The starting design is a 68-residue helical minibinder that sits mainly against the strands of its target, a SnoaL-like domain-containing protein from Hymenobacter.

Target sequence: MPSLLCAACFQIREPEPADAVSDWITPTQIDILLTNFTTAVQRPNVTNYERCFSGAGYRFVPDPTAAGTAASLFANWSVSEERDYFNSLRRRTAPSAQNQLIFTDRRDQFFTADSAEVSALYQLRVVQQDTAFRPALLAGNIRLLVRRRNNEWKIAGWRDQRTSASASWTDLKKYFITR

Starting binder: SEREELERQIREYRRLLEELRRKAKARAGGDIDDEDAILAALDSDEFWQFWDATYQLQRARKKLAALQ

The predicted pose of the binder on its target:
């Protein structure tokens, strides 16, 4: 058993890649899926972010006000777009910086044992270097369609709704997908 | 009555889901039974309609069962 100093020295002496996947826990429960999602957003970790979503059937439904004249951008927004915008955000985030994501007023509504809607209010603080994107705090109502297959929960749908004067997650996606 | 309204809502949402499934199957060439494949054939507005109709149908069925 190494001492506490030895364990800390070992981690300090080796560079730790920003995308290391030590945070992933097999999402056998909805709580675990949401923890994986929150952690992936905060690191930010593109691999783990993408892992949260189901495959070809996944869709994002934007806040219509934030989408605005760019509504066609979101017409078929799937996992590829989730990866691409989030990778763009990650590339513009300093190696040791982390976002902060908080959910409040969470409610889960099961349709079957293997499908549910999770709704919550969210606040997301982004720490990224592109000064043309001005909002640092994003807020809104998130609704997630979640489904279990092969004993793993995944996000199959995401509806964003703006709830305040703050920008929403749709604004973040709209900006970073084009970068 | 509440029972009659719930039964009407159930019929309406079932009809919408059947229409969305039919539309998805036509776009995909007719042989999809998998819900992921159905959802992948829908655009974002249709996906939301499918999701909302599923939610409302389950909610109406739950309410109707509680009236017995």
């Amino acid at each position: 058993m190494p001492s506490l100093l030895c364990a800390a020295c070992f981690q300090i002496r080796e560079p730790e890649p920003a995308d290391a996947v030590s945070d992933w826990i097999t999402p056998t429960q909805i709580d675990i899926l949401l923890t994986n999602f929150t952690t992936a957003v905060q690191r930010p970790n593109v691999t783990n972010y993408e892992r949260c979503f189901s495959g070809a059937g996944y869709r994002f439904v934007p806040d219509p006000t934030a989408a605005g004249t760019a509504a066609s951008l979101f017409a078929n927004w799937s996992v590829s777009e989730e990866r691409d915008y989030f990778n763009s955000l990650r590339r513009r985030t300093a190696p040791s910086a982390q976002n902060q994501l908080i959910f409040t007023d969470r409610r889960d509504q099961f349709f079957t044992a293997d499908s549910a809607e999770v709704s919550a209010l969210y606040q997301l603080r982004v720490v990224q270097q592109d000064t043309a994107f001005r909002p640092a705090l994003l807020a809104g109502n998130i609704r997630l369609l979640v489904r279990r297959r092969n004993n793993e929960w995944k996000i199959a749908g995401w509806r964003d709704q703006r709830t305040s004067a703050s920008a929403s997650w749709t604004d973040l996606k709209k900006y970073f997908i084009t970068r | 009555s509440e029972r009659e309204e719930l039964e009407r809502q159930i019929r309406e949402y079932r009809r919408l889901l059947e229409e969305l499934r039919r539309k998805a199957k036509a776009r995909a060439g007719g042989d999809i039974d998998d819900e992921d494949a159905i959802l992948a054939a829908l655009d974002s507005d249709e996906f939301w309609q499918f999701w909302d109709a599923t939610y409302q149908l389950q909610r109406a069925r739950k309410k109707l069962a509680a009236l017995q």

The binder's D34, E35 and D36, around the start of helix 2, form salt bridges with the target's R147 and R149. Helix 3 lays F47, W48, W51 and Y55 across the strands. Every structure and effect on binding described here comes from computation, with no experiment behind it.

## Trial 1

Q: In helix 3, the binder's F47 rests on target R59 and G157, while W51 covers several strand residues and hydrogen-bonds to target E117. What follows from F to K at position 47 and W to L at position 51?

A: Predicted affinity is far lower, and no reliable pose emerges. Lost aromatic packing is a likely cause, though the two mutations cannot be separated.

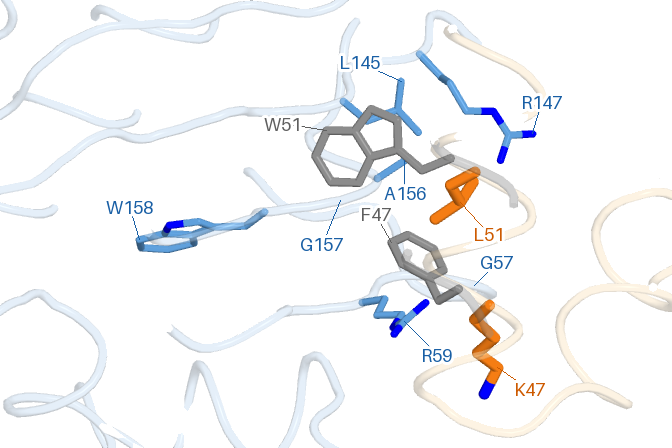
Mutations at binder positions 47 and 51 near target R59, L145 and G157, with old side chains gray, new ones orange and target residues blue. Only one of the repeated predictions is pictured each time, with dashes for its possible hydrogen bonds; only those that persist from model to model count as bonds in the text.

## Trial 2

Q: In helix 2, E35 pairs with target R147, and L39 grazes target G57, R59 and R147. What about E to K at position 35 and L to K at position 39?

A: The variant ranks far lower and cannot be placed with confidence. Two new positive charges probably repel the target's arginines.

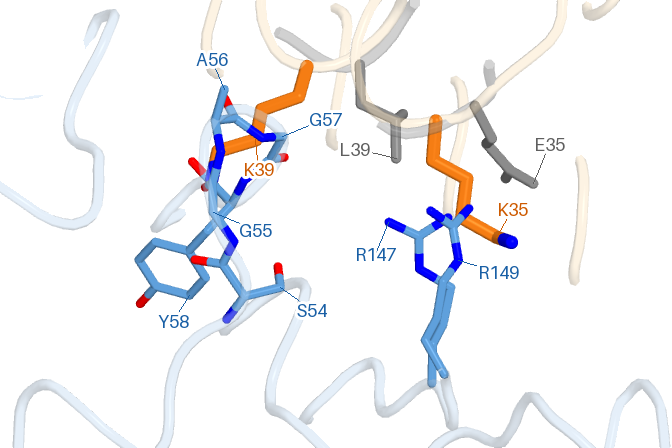
Lysines at binder positions 35 and 39, overlaid on the earlier pose near target G57, R147 and R149.

## Trial 3

Q: E to D at position 35 shortens the acid facing target R147, and F to Y at position 47 adds a hydroxyl to the ring on target R59 and G157. How does the pair fare?

A: It is inferior by the score, with an uncertain pose. Either the acid's reach or the ring's fit may matter.

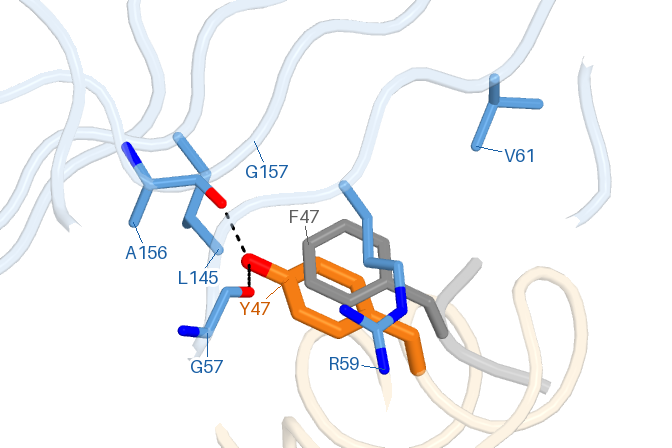
F to Y at binder position 47, beside target R59 and G157.

## Trial 4

Q: The binder's loop residue D43 only brushes target A75 and N76. What does D to W at position 43 do?

A: It is expected to hurt, and leaves no dependable pose. A bulky ring may fit this loop poorly, though the contacts do not settle it.

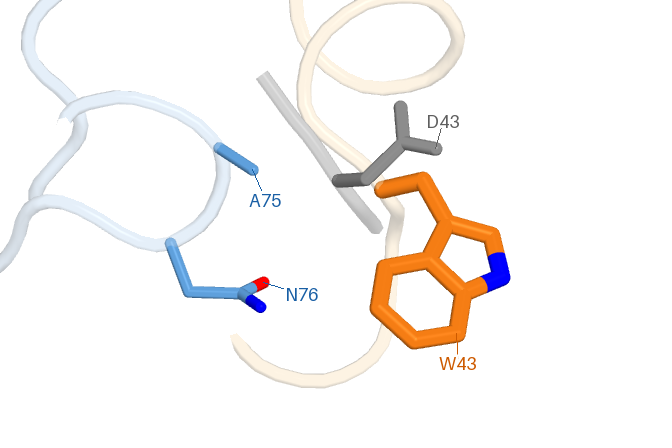
D to W at binder position 43, near target A75 and N76.

## Trial 5

Q: The binder's E35 bridges to target R147, and Y55 in helix 3 lies on target Q109, F111 and E117. Where do E to K at position 35 and Y to L at position 55 lead?

A: By the model, this variant is less likely to bind, and its placement is unclear. Charge reversal beside R147 could explain that, but the leucine's share is unknown.

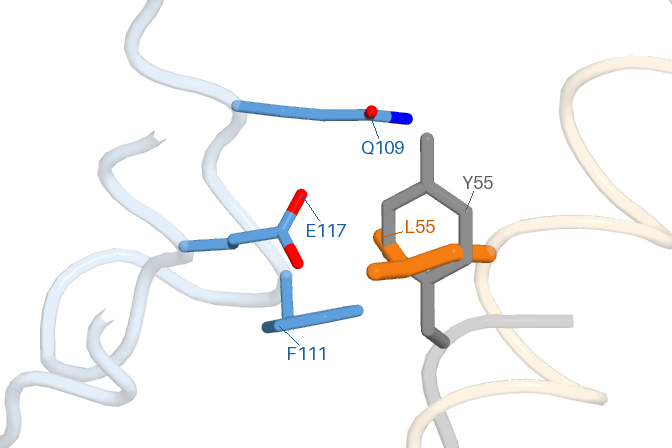
Y to L at binder position 55, by target Q109, F111 and E117.

## Trial 6

Q: Early in helix 3, S44 hydrogen-bonds to the backbone of target F60 and A75; farther along, Y55 meets target Q109, F111 and E117. What of S to H at position 44 with Y to W at position 55?

A: The design ranks lower, without a trustworthy pose. Both side chains grow, so crowding at either site is plausible.

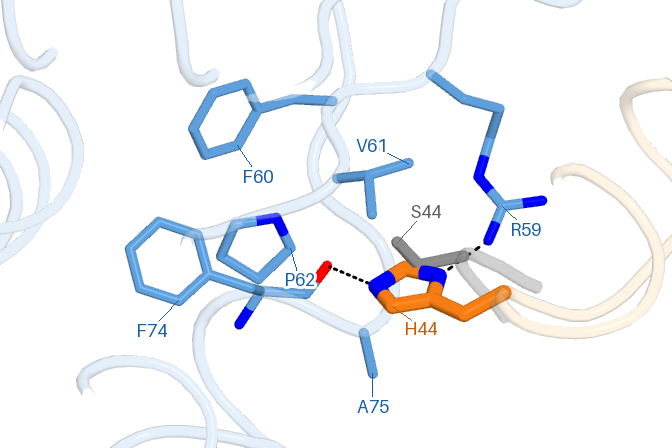
S to H at binder position 44, near target F60 and A75.

## Trial 7

Q: In helix 2, E35 pairs with target R147, while A40 touches target A56 and makes a backbone hydrogen bond with target R59. How do E to Q at position 35 and A to E at position 40 compare?

A: Predicted affinity is lower, and the pose is unresolved. An acid at position 40 apparently cannot replace the one lost at 35, and may itself fit badly.

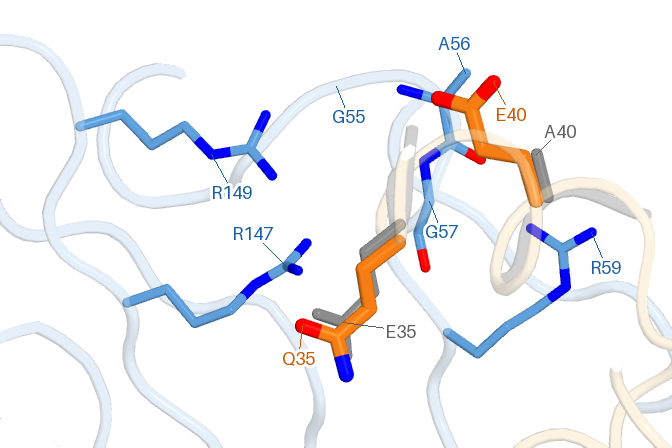
Binder mutations to Q35 and E40, overlaid on the earlier pose near target A56, R59 and R147.

## Trial 8

Q: Suppose those same residues, facing target R147 and A56, become larger or greasier: E to L at position 35 and A to F at position 40. What then?

A: The pair is expected to hurt, and no firm pose appears. Leucine cannot form the salt bridge, and phenylalanine may be too large for alanine's place.

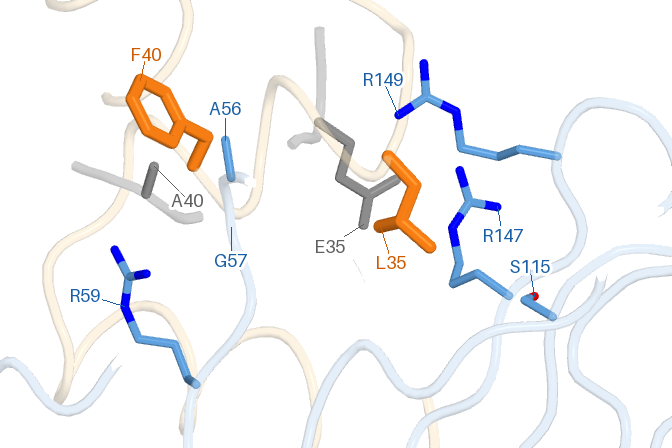
Binder mutations to L35 and F40, near target A56, R59 and R147.

## Trial 9

Q: The binder's D43 skims target A75 and N76, and its own R59, in helix 3, has no lasting contact. What comes of D to N at position 43 and R to N at position 59?

A: This variant ranks higher and replaces the start as the running best. The binder's N43 holds no steady contact and N59 lightly touches target Q109. Its Y55 gains a hydrogen bond to Q109, and its E35 packs against target R147. The benefit may come from better seating, but neither mutation can be credited alone.

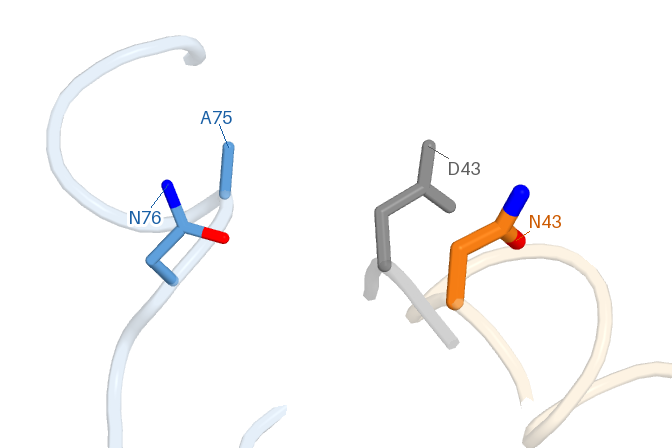
D to N at binder position 43, near target A75 and N76.

## Trial 10

Q: In the running best, T54 of helix 3 leans on target F111. What does T to I at position 54 bring?

A: It is far inferior by the score, with no convincing pose. Although isoleucine usually suits an aromatic neighbour, this spot may need threonine's smaller size or its hydroxyl.

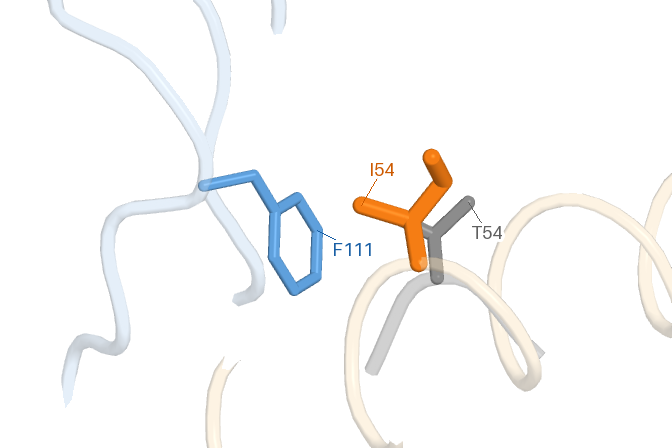
T to I at binder position 54, beside target F111.

## Trial 11

Q: The binder's F47 lies against target R59 and G157. How does F to H at position 47 fare on its own?

A: Predicted affinity is lower. H47 still touches target R59 and hydrogen-bonds to the backbone of target G57 and A156, and binder S44 gains bonds to the target's backbone. However, the packing on G157 disappears, as do the links from binder D34, W51 and T54 to target R149, E117 and F111, respectively. The new hydrogen bonds seem not to repay those losses.

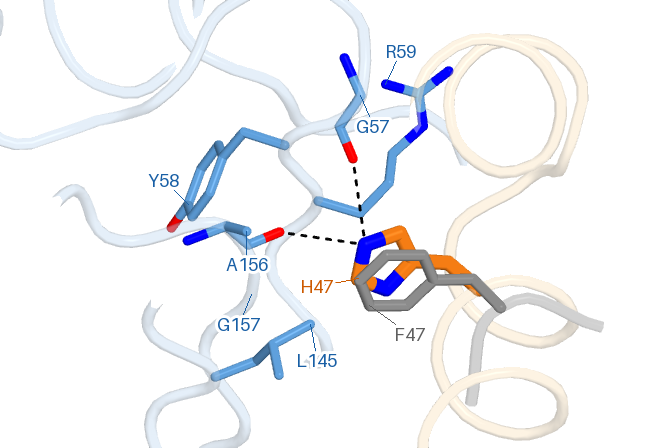
F to H at binder position 47, among target G57, R59, A156 and G157.

## Trial 12

Q: W48 in helix 3 contacts target V61, R143 and R159. What happens with W to K at position 48?

A: The model finds this design far more likely to bind, and it becomes the running best. K48 keeps V61 and R159 but leaves R143, while binder W51 regains packing on target R159. Charge does not explain a lysine succeeding beside arginines; perhaps its slimmer, flexible chain lets W51 settle.

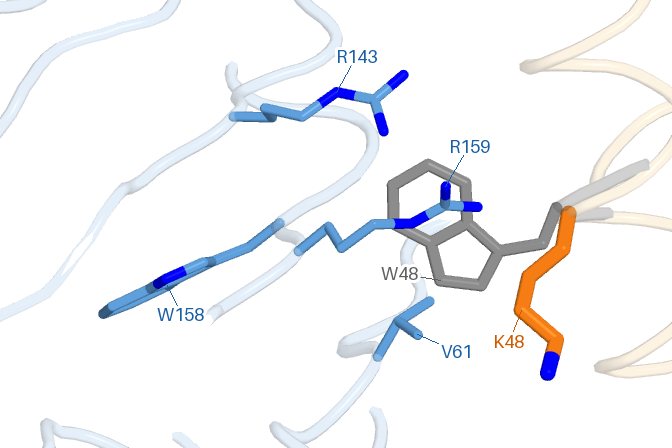
W to K at binder position 48, near target V61, R143 and R159.

## Trial 13

Q: The binder's loop residue L42 makes a backbone hydrogen bond with target R59, and D52 in helix 3 forms salt bridges with target R143 and R159. What about L to M at position 42 and D to P at position 52?

A: The result ranks far lower and lacks a reliable pose. Proline removes the charge and tends to break helices, making it the likelier cause, though methionine is not tested alone.

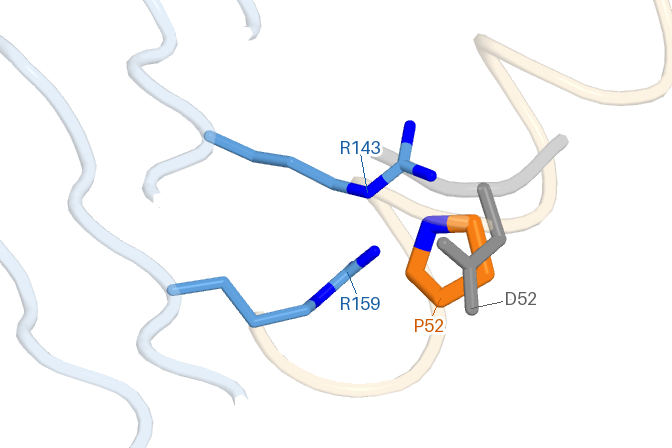
D to P at binder position 52, by target R143 and R159.

## Trial 14

Q: A37 in helix 2 has no stable target contact, while binder Y55 lies on target Q109, F111 and E117. What follows from A to E at position 37 and Y to V at position 55?

A: Together they are expected to help, and both join the running best. E37 makes no lasting contact, V55 touches only F111, and binder N59 now hydrogen-bonds to target Q109. Valine may make room for that bond, or the added acid may suit the arginine-rich surface from a distance.

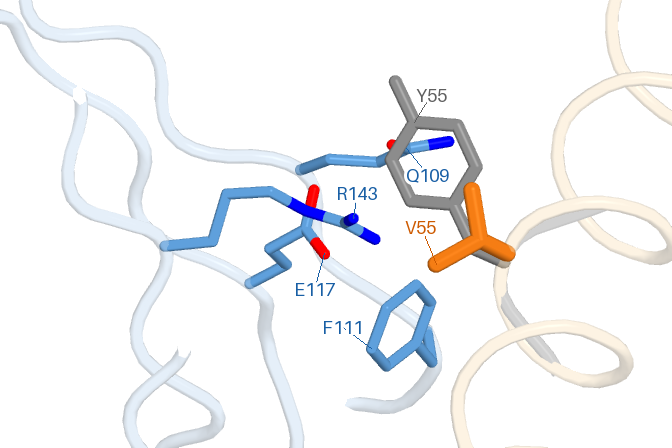
Y to V at binder position 55, near target Q109, F111 and E117.

## Trial 15

Q: The binder's loop residue I32 has no steady partner on the target, and F47 still rests on target R59 and G157. What do I to A at position 32 and F to H at position 47 do here?

A: Predicted affinity is far lower, with no clear pose. Histidine probably suits this site poorly again, and trimming I32 may weaken the binder's own fold.

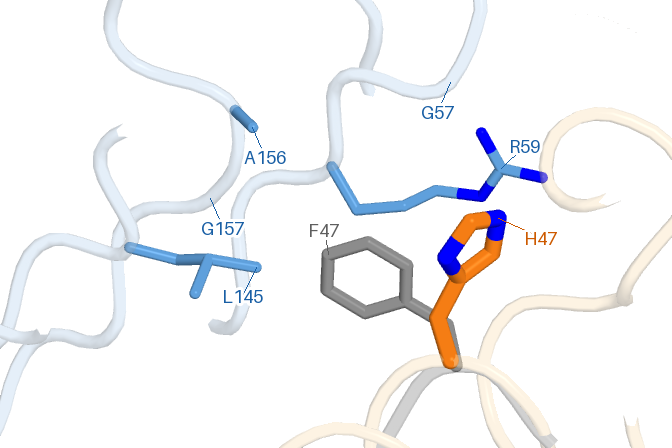
F to H at binder position 47, overlaid on the earlier pose near target R59 and G157.

## What the target wants

The best design is that of trial 14, which ranks far higher than the start and carries E37, N43, K48, V55 and N59.

Final binder: SEREELERQIREYRRLLEELRRKAKARAGGDIDDEDEILAALNSDEFKQFWDATVQLQNARKKLAALQ

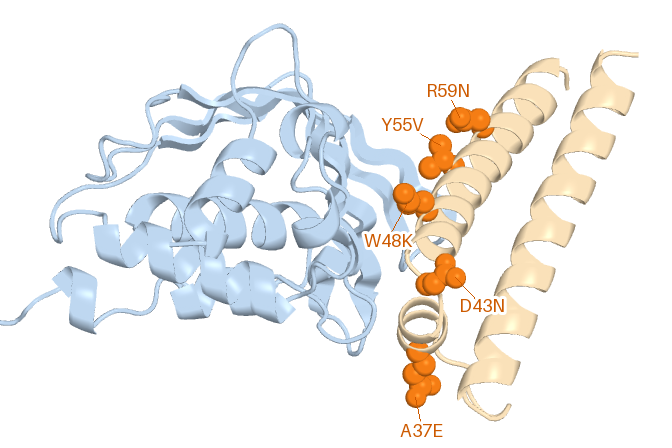
The final complex, with the target pale blue, the binder pale orange and the mutated side chains as orange spheres.

The predictions favor an aromatic centre on the binder: F47 against target R59 and G157, and W51 across target residues 143 to 145 and 157 to 159, with a hydrogen bond to E117. They favor acids around it, with binder D34, E35 and D36 facing target R147 and R149, and binder D52 facing target R159. Every replacement of E35 ranks lower, although each comes with a second mutation.

Elsewhere, they favor modest side chains. The binder's A40 and S44 fit against target A56 and A75, beside a backbone bond from binder L42 to target R59. Its T54, V55 and Q58 meet target F111, and its polar N59 bonds to target Q109. Lysine in place of tryptophan at position 48, beside target V61, is the one predicted gain traced to a single mutation.

The predictions argue against tryptophan at binder position 43, histidine at 47 and isoleucine at 54. Less directly, they discourage lysines facing target R147, added bulk at binder positions 40 and 44, and proline within helix 3.